# Mutating a minibinder against Rho GTPase-activating protein 27

The starting design is an 89-residue helical minibinder that sits against the Rho-GAP domain of human Rho GTPase-activating protein 27. All structures and binding effects here are computed, not measured in a laboratory.

Target sequence: CALAALCERERSRVPRFVQQCIRAVEARGLDIDGLYRISGNLATIQKLRYKVDHDERLDLDDGRWEDVHVITGALKLFFRELPEPLFPFSHFRQFIAAIKLQDQARRSRCVRDLVRSLPAPNHDTLRMLFQHLCRVIEHGEQNRMSVQSVAIVFGPTLLRPEVEETSMPMTMVFQNQVVELILQQCADIF

Starting binder sequence: SRKERLYEVAKEMARILLKELNYEETDYVIEKFAEVIFKDIMKVGGDLNLQFERFKKELERIAREYDNEELKKGLAKIAEGAEKLVKRQ

Structure prediction before any mutation:
Amino acid sequence: CALAALCERERSRVPRFVQQCIRAVEARGLDIDGLYRISGNLATIQKLRYKVDHDERLDLDDGRWEDVHVITGALKLFFRELPEPLFPFSHFRQFIAAIKLQDQARRSRCVRDLVRSLPAPNHDTLRMLFQHLCRVIEHGEQNRMSVQSVAIVFGPTLLRPEVEETSMPMTMVFQNQVVELILQQCADIF
Amino acid sequence: SRKERLYEVAKEMARILLKELNYEETDYVIEKFAEVIFKDIMKVGGDLNLQFERFKKELERIAREYDNEELKKGLAKIAEGAEKLVKRQ
């Protein structure tokens, strides 16, 4: 289901599933080693996603979802399975071009302008996600998740080219750098 | 096996790239980049010389299209390291 259609159906600018996952992860604590990096049981993750996709009642306090890595895994899978990524295909080239600018102030301004030009569901979902990820990074001494570690998880997840590019390692570098910049400047970007 | 050797080359390529980008060189980060590099190698049937030439051409394209001297320097170092690695194989 496309992000805009889902948000319209739920009458919310951020999907309820995203809100529920973030709330659950934060309630369980952000000191958990490898948060977002470690994979939960794939079959359990897929069951959780199936339940959400079929509009079934969701209670993340249910014992079936006790492993936080199932919740973070399901959230990552949700973003990967969107028909378009949170950073839409139409903006992909612009974000990649922006991050390549040498002047730091110009680079930051360009990225901020692009983020602020996104459709409301994309913008608001990204804001909530990045605010959460910044809190995860603040707990980095315990969970060992740095800006770079979070970016490598979320770069390809949140930014994808519509057509596969010639050199995917360099694409990944730039995808990660977009996420890194936003994590470092979240209050200013949004 | 040949695939195992090529994957180890992909990991070394990842380390070269990560070093020049000032990335953490944890096992997790190395493996994520290695997976992508290995996929590119396998797209050309494991031909490391062909993969290197394609990679170098892309780095040169990026360097020409953007007026960013720091980026150009990093790309040149990555290309140099990748060339030496491929020649050792």
């Amino acid at each position: 289901c496309a992000l805009a259609a889902l948000c319209e159906r739920e009458r919310s600018r951020v999907p309820r599933f995203v809100q529920q996952c973030i709330r659950a992860v934060e309630a369980r604590g952000l000191d958990i080693d490898g948060l977002y990096r470690i994979s939960g049981n794939l079959a359990t993750i897929q069951k959780l996603r199936y339940k959400v996709d079929h509009d079934e009642r969701l209670d993340l306090d249910d014992g079936r979802w006790e492993d936080v890595h199932v919740i973070t895994g399901a959230l990552k899978l949700f973003f990967r399975e969107l028909p378009e990524p949170l950073f839409p295909f139409s903006h992909f080239r612009q974000f990649i071009a922006a991050i390549k600018l040498q002047d730091q102030a110009r680079r930051s301004r360009c990225v901020r302008d692009l983020v602020r030009s996104l459709p409301a569901p994309n913008h608001d979902t990204l804001r909530m996600l990045f605010q959460h990820l910044c809190r995860v990074i603040e707990h980095g001494e315990q969970n060992r998740m740095s800006v770079q570690s979070v970016a490598i998880v979320f770069g390809p997840t949140l930014l994808r080219p519509e057509v596969e590019e010639t050199s995917m390692p360099m694409t990944m570098v730039f995808q990660n750098q977009v996420v890194e910049l936003i994590l470092q400047q979240c209050a200013d970007i949004f | 096996s040949r695939k195992e050797r090529l994957y180890e080359v992909a990991k070394e390529m990842a380390r070269i790239l990560l070093k020049e980008l000032n990335y953490e060189e944890t096992d997790y980060v190395i493996e994520k980049f290695a997976e992508v590099i290995f996929k590119d190698i396998m797209k050309v049937g494991g031909d490391l010389n062909l993969q290197f030439e394609r990679f170098k051409k892309e780095l040169e394209r990026i360097a020409r299209e953007y007026d960013n001297e720091e980026l150009k320097k990093g790309l040149a170092k990555i290309a140099e390291g990748a060339e030496k690695l491929v020649k050792r194989q």

The binder's helix 2 runs from target Arg37 and Ile152 to target Met168, Pro169 and Met172. Helix 1 touches target Val173, while helices 3 and 4 cover target Met170 and Phe174. One binder loop meets target Gln148, and another reaches target Lys100 and Gln102.

## 1. Val36Phe and Arg54Thr

This mutant is predicted to bind far worse than the starting design, which is kept. Binder Val36 in helix 2 nestles against target Met168, Pro169 and Met172, whereas binder Arg54 in helix 3 only grazes target Thr166. The mutant cannot be placed reliably on the target. Crowding by the phenylalanine ring is plausible, but the two effects are not separated.

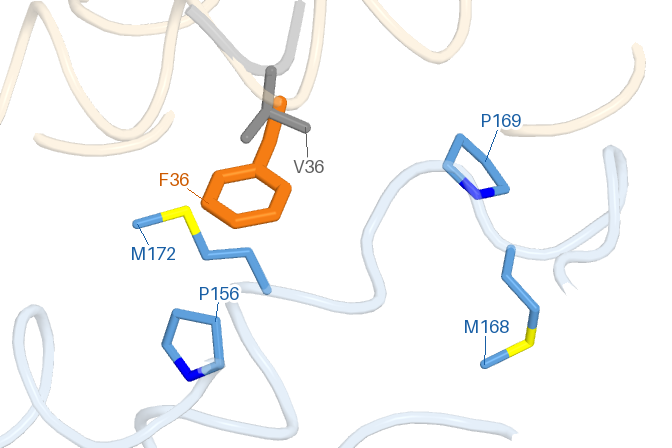
Val36Phe with target Pro156, Met168, Pro169 and Met172, showing the old side chain in gray, the new in orange and target residues in blue. Here and below, any dashes link polar atoms that lie close in one sampled model; the description keeps to bonds found in a majority of the models.

## 2. Tyr28Phe and Tyr66Thr

Compared with the starting design, this mutant has better predicted binding, and both mutations are carried forward. In helix 2, binder Phe28 keeps tyrosine's contacts with target Arg37, Ile152 and Val153 and adds Ser149. Binder loop position 66 trades packing against target Ala97 and Lys100 for a hydrogen bond to the Lys100 backbone. Neighboring binder Asp67 gains a hydrogen bond to target Gln102 and a salt bridge to target Arg106. Either mutation could account for the gain.

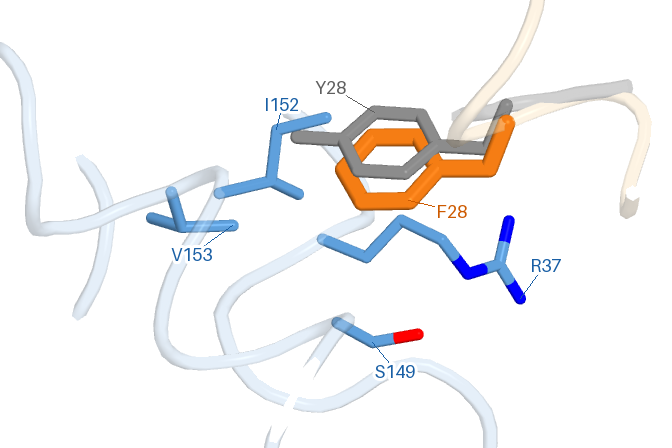
Tyr28Phe with target Arg37, Ser149, Ile152 and Val153.

## 3. Phe28Asp

If Phe28Asp is applied, binding is expected to drop slightly, so phenylalanine stays. Aspartate forms a salt bridge with target Arg37 but gives up the ring's contacts with Ser149, Ile152 and Val153. The charge pair apparently falls short of repaying the lost packing.

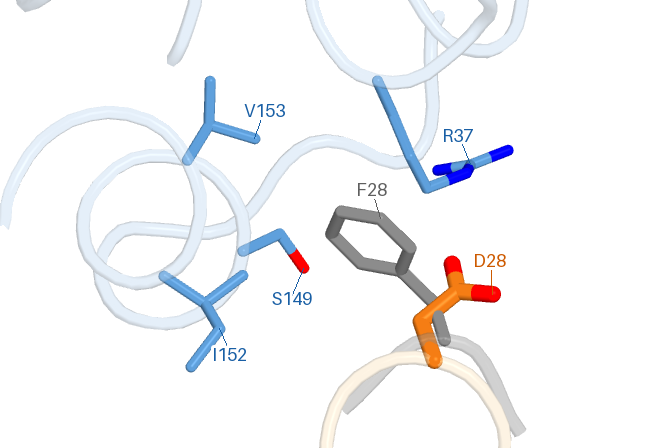
Phe28Asp with target Arg37, Ser149, Ile152 and Val153.

## 4. Asn22Tyr

For Asn22Tyr, the computed verdict is an equivalent binder, and the mutation is set aside. Binder Asn22, in a loop, hydrogen-bonds through its backbone to target Gln148, which tyrosine scarcely reaches. New contacts from binder Tyr23 to target Val173 and Glu180 may compensate.

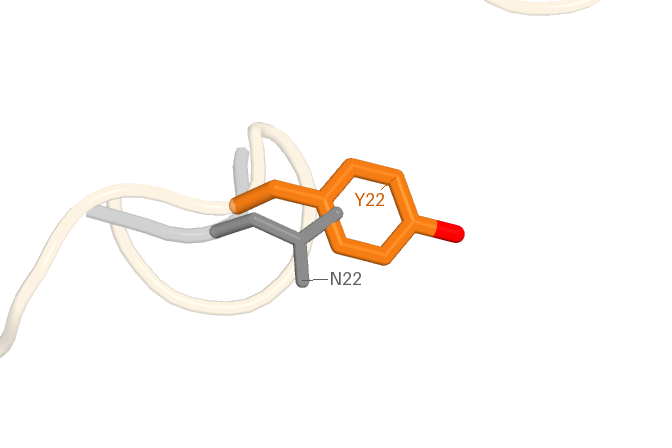
Asn22Tyr, with no target residue near enough to draw.

## 5. Glu69Asn

The binder carrying Glu69Asn matches the best design so far in predicted binding, and glutamate is retained. Either residue at this helix 4 position hydrogen-bonds to target Gln102 through its own backbone, which probably makes the side chain less important.

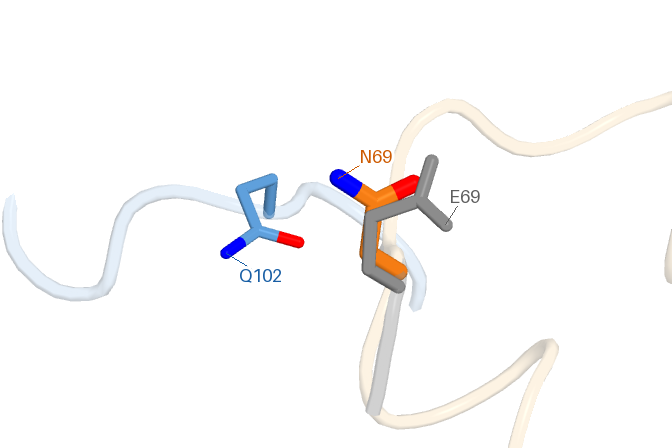
Glu69Asn with target Gln102.

## 6. Val36His

The Val36His mutant is predicted to bind worse and is dropped. Histidine still touches target Met168 and Met172 but loses valine's contact with Pro169. A larger, more polar ring seems poorly suited to this hydrophobic patch, in keeping with the crowding suspected for phenylalanine.

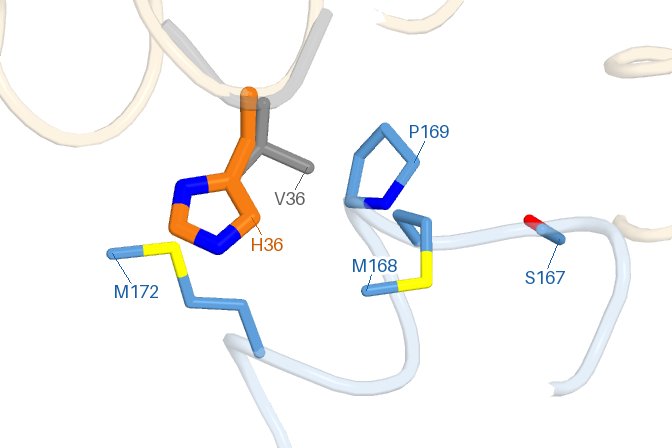
Val36His with target Ser167, Met168, Pro169 and Met172.

## 7. Lys43Leu

Set against the best design so far, Lys43Leu has equivalent computed binding and is not kept. Binder Lys43 in helix 2 pairs with target Glu164 in the starting model, but in this comparison neither lysine nor leucine holds a consistent contact. That salt bridge may contribute little.

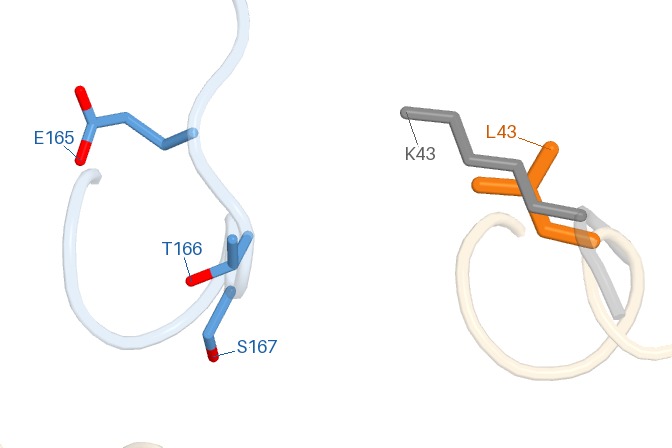
Lys43Leu with target Glu165, Thr166 and Ser167.

## 8. Val29Ile

With Val29Ile applied, binding is expected to rise slightly, making this the best design so far. Valine in helix 2 touches target Ile152, and isoleucine, one carbon larger, also reaches Gln148. Binder Leu21 gains contact with target Met170 too. The added packing may outweigh the hydrogen bonds lost by binder Tyr23 and Glu24.

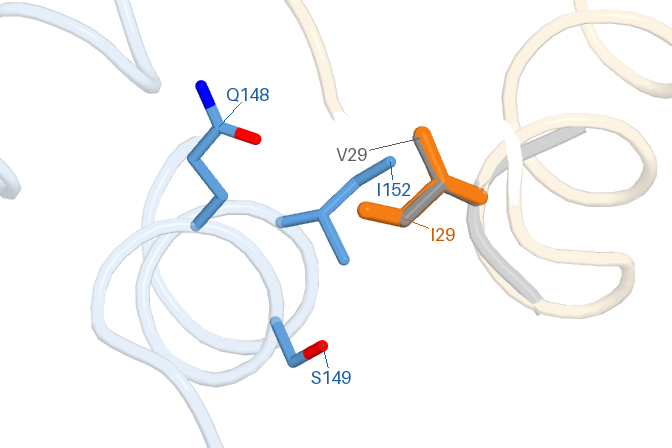
Val29Ile with target Gln148, Ser149 and Ile152.

## 9. Leu59Met and Ile62Met

The predicted verdict on this helix 3 pair is an impaired binder, so neither mutation is kept. Both positions still touch target Met170, and position 62 still meets target Phe174, so their contacts do not explain the decline. Elsewhere, binder Asn22 and Thr66 lose hydrogen bonds. Ordering two flexible methionines might also carry a cost.

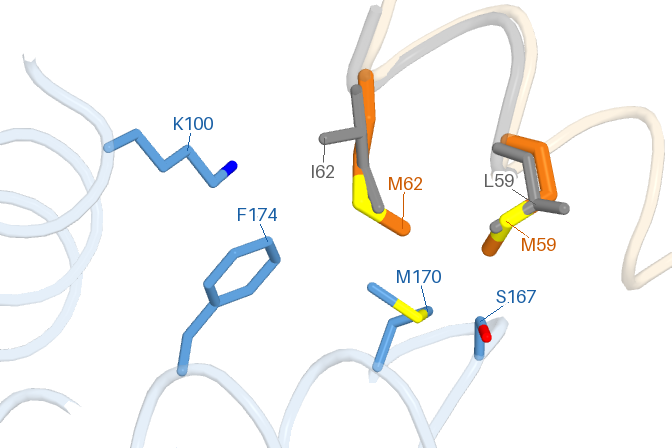
Leu59Met and Ile62Met with target Lys100, Ser167, Met170 and Phe174.

## 10. Phe33Tyr and Ile62Trp

Carrying both mutations, the binder draws level with the best design so far in modelled binding, and neither is adopted. In helix 2, binder Tyr33 preserves the packing against target Ile152, Met172 and Val173 and adds a hydrogen bond to Asn176. Binder Trp62 keeps target Met170 and Phe174 and extends to Val173. Extra contacts need not bring a net gain.

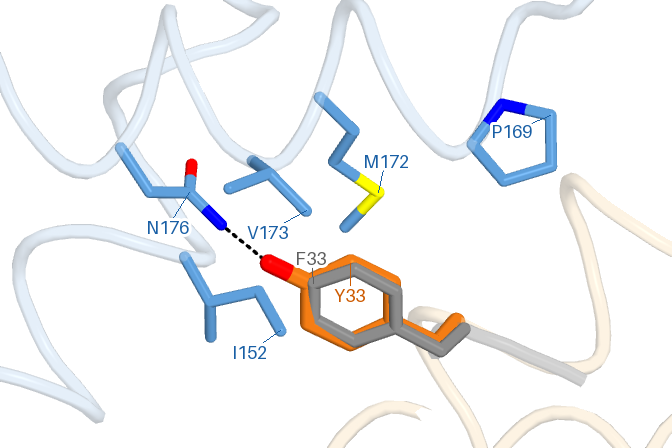
Phe33Tyr with target Ile152, Pro169, Met172, Val173 and Asn176.

## 11. Phe33Tyr

On its own, Phe33Tyr is predicted to bind about as well as the best design so far, so phenylalanine remains. The ring packs as before, and the hydrogen bond to target Asn176 reappears, perhaps only repaying the cost of stripping water from the hydroxyl. This suggests that Ile62Trp is also roughly neutral in the preceding pair.

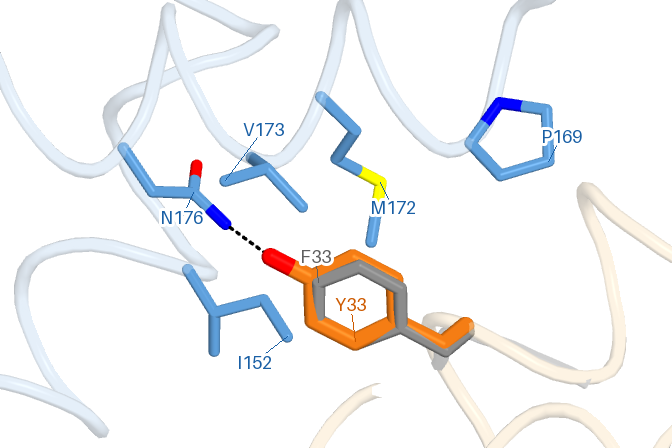
Phe33Tyr with target Ile152, Pro169, Met172, Val173 and Asn176.

## 12. Leu59Ile and Leu71Trp

Weighed against the best design so far, this mutant has equivalent predicted binding and is left behind. Binder position 59 stays on target Met170. In helix 4, binder Trp71 keeps leucine's contact with target Phe174 but exchanges Lys100 for Met170. New salt bridges elsewhere may balance lost packing around target Gln148.

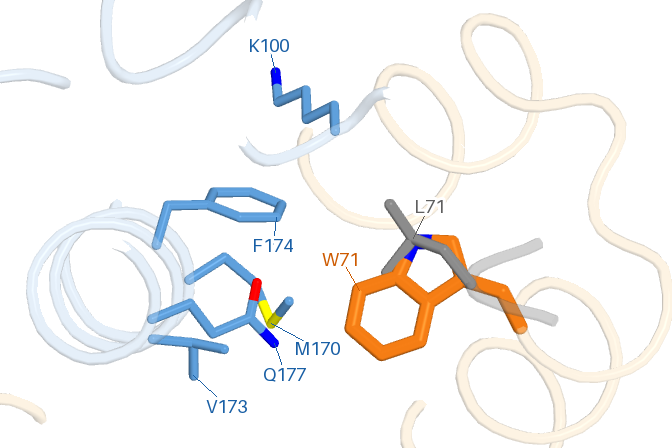
Leu71Trp with target Lys100, Met170, Val173, Phe174 and Gln177.

## 13. Val36Ala

If Val36Ala is introduced, binding is expected to stay flat, so valine is kept. In the current model valine touches target Pro169 and Met172, while alanine touches Met168 and Pro169. This site appears to accept a smaller side chain more readily than a bulky ring.

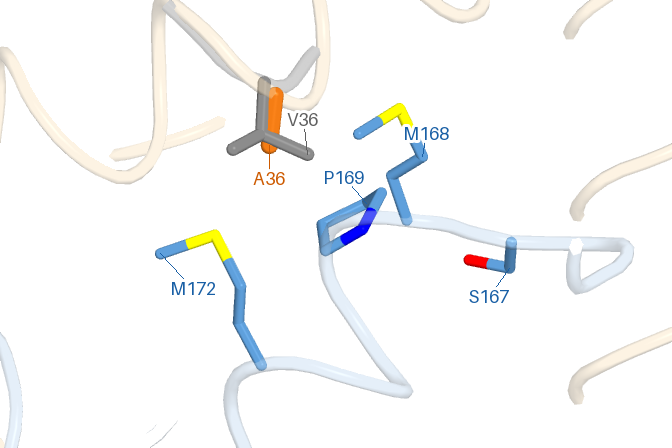
Val36Ala with target Ser167, Met168, Pro169 and Met172.

## 14. Asp67Leu

The computed verdict for Asp67Leu is comparable binding, and aspartate stays. This loop residue loses its hydrogen bond to the target Gln102 backbone and its salt bridge to target Arg106, leaving leucine just brushing Gln102. Those polar links may be worth little, or gains elsewhere may offset them.

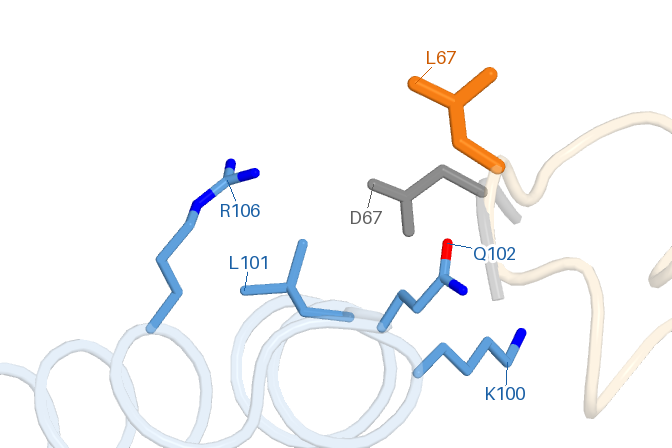
Asp67Leu with target Lys100, Leu101, Gln102 and Arg106.

## 15. Phe28Trp

The binder bearing Phe28Trp equals the best design so far in predicted binding and does not replace it. Tryptophan, like phenylalanine, lies against target Arg37, Ser149, Ile152 and Val153. The smaller ring seems sufficient to cover this patch.

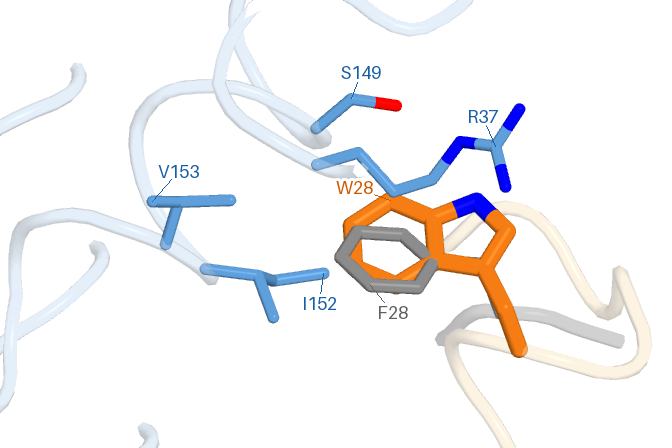
Phe28Trp with target Arg37, Ser149, Ile152 and Val153.

## 16. Tyr23Met

The Tyr23Met mutant is predicted to bind slightly better and is kept. Tyrosine at this loop position rests against target Gln148, whereas methionine meets target Val173, which binder Leu17 now touches as well. Fuller hydrophobic cover of that valine may outweigh the loss of binder Asn22's backbone hydrogen bond.

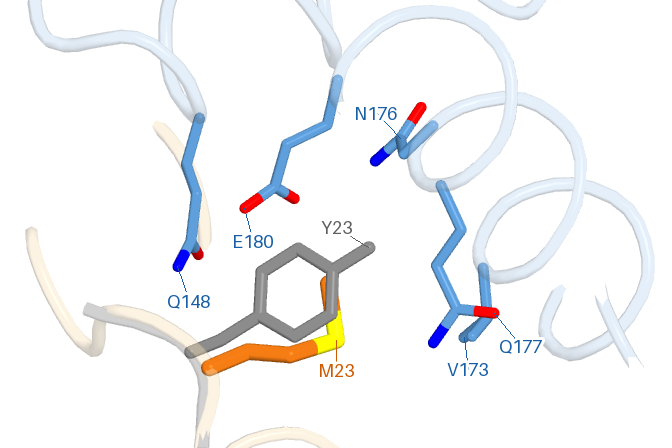
Tyr23Met with target Gln148, Val173, Asn176, Gln177 and Glu180.

## The resulting design and the target's preferences

The best design overall carries Tyr23Met, Tyr28Phe, Val29Ile and Tyr66Thr. It is predicted to bind far better than the start, with a confidently modelled interface.

Final binder sequence: SRKERLYEVAKEMARILLKELNMEETDFIIEKFAEVIFKDIMKVGGDLNLQFERFKKELERIARETDNEELKKGLAKIAEGAEKLVKRQ

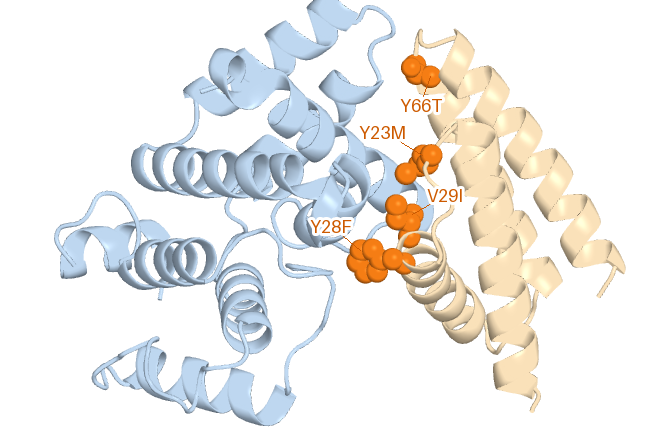
The whole final complex, with the target in pale blue, the binder in pale orange and side chains that differ from the start as orange spheres.

The predictions favor a largely hydrophobic interface built along binder helix 2. Around target Ile152, they favor phenylalanine or tryptophan at binder position 28, isoleucine slightly over valine at 29, and phenylalanine or tyrosine at 33. Aspartate at 28 is slightly worse despite its salt bridge. Binder position 36, beside target Pro169, does best small and nonpolar, as valine or alanine. Histidine is best avoided there, and probably phenylalanine too.

Methionine at binder position 23 is slightly favored, joining binder Leu17 and Leu21 over target Val173. Binder Leu59, Ile62, Leu71 and Leu75 cover target Met170 and Phe174, where some hydrophobic swaps are tolerated but paired methionines at 59 and 62 are disfavored. Binder Thr66 offers a hydrogen bond to the target backbone, though its benefit is not separated from that of Phe28. The changes tried at polar binder positions 22, 43, 67 and 69 make little difference, so the predictions overall favor well-fitted nonpolar packing over additional polar contacts.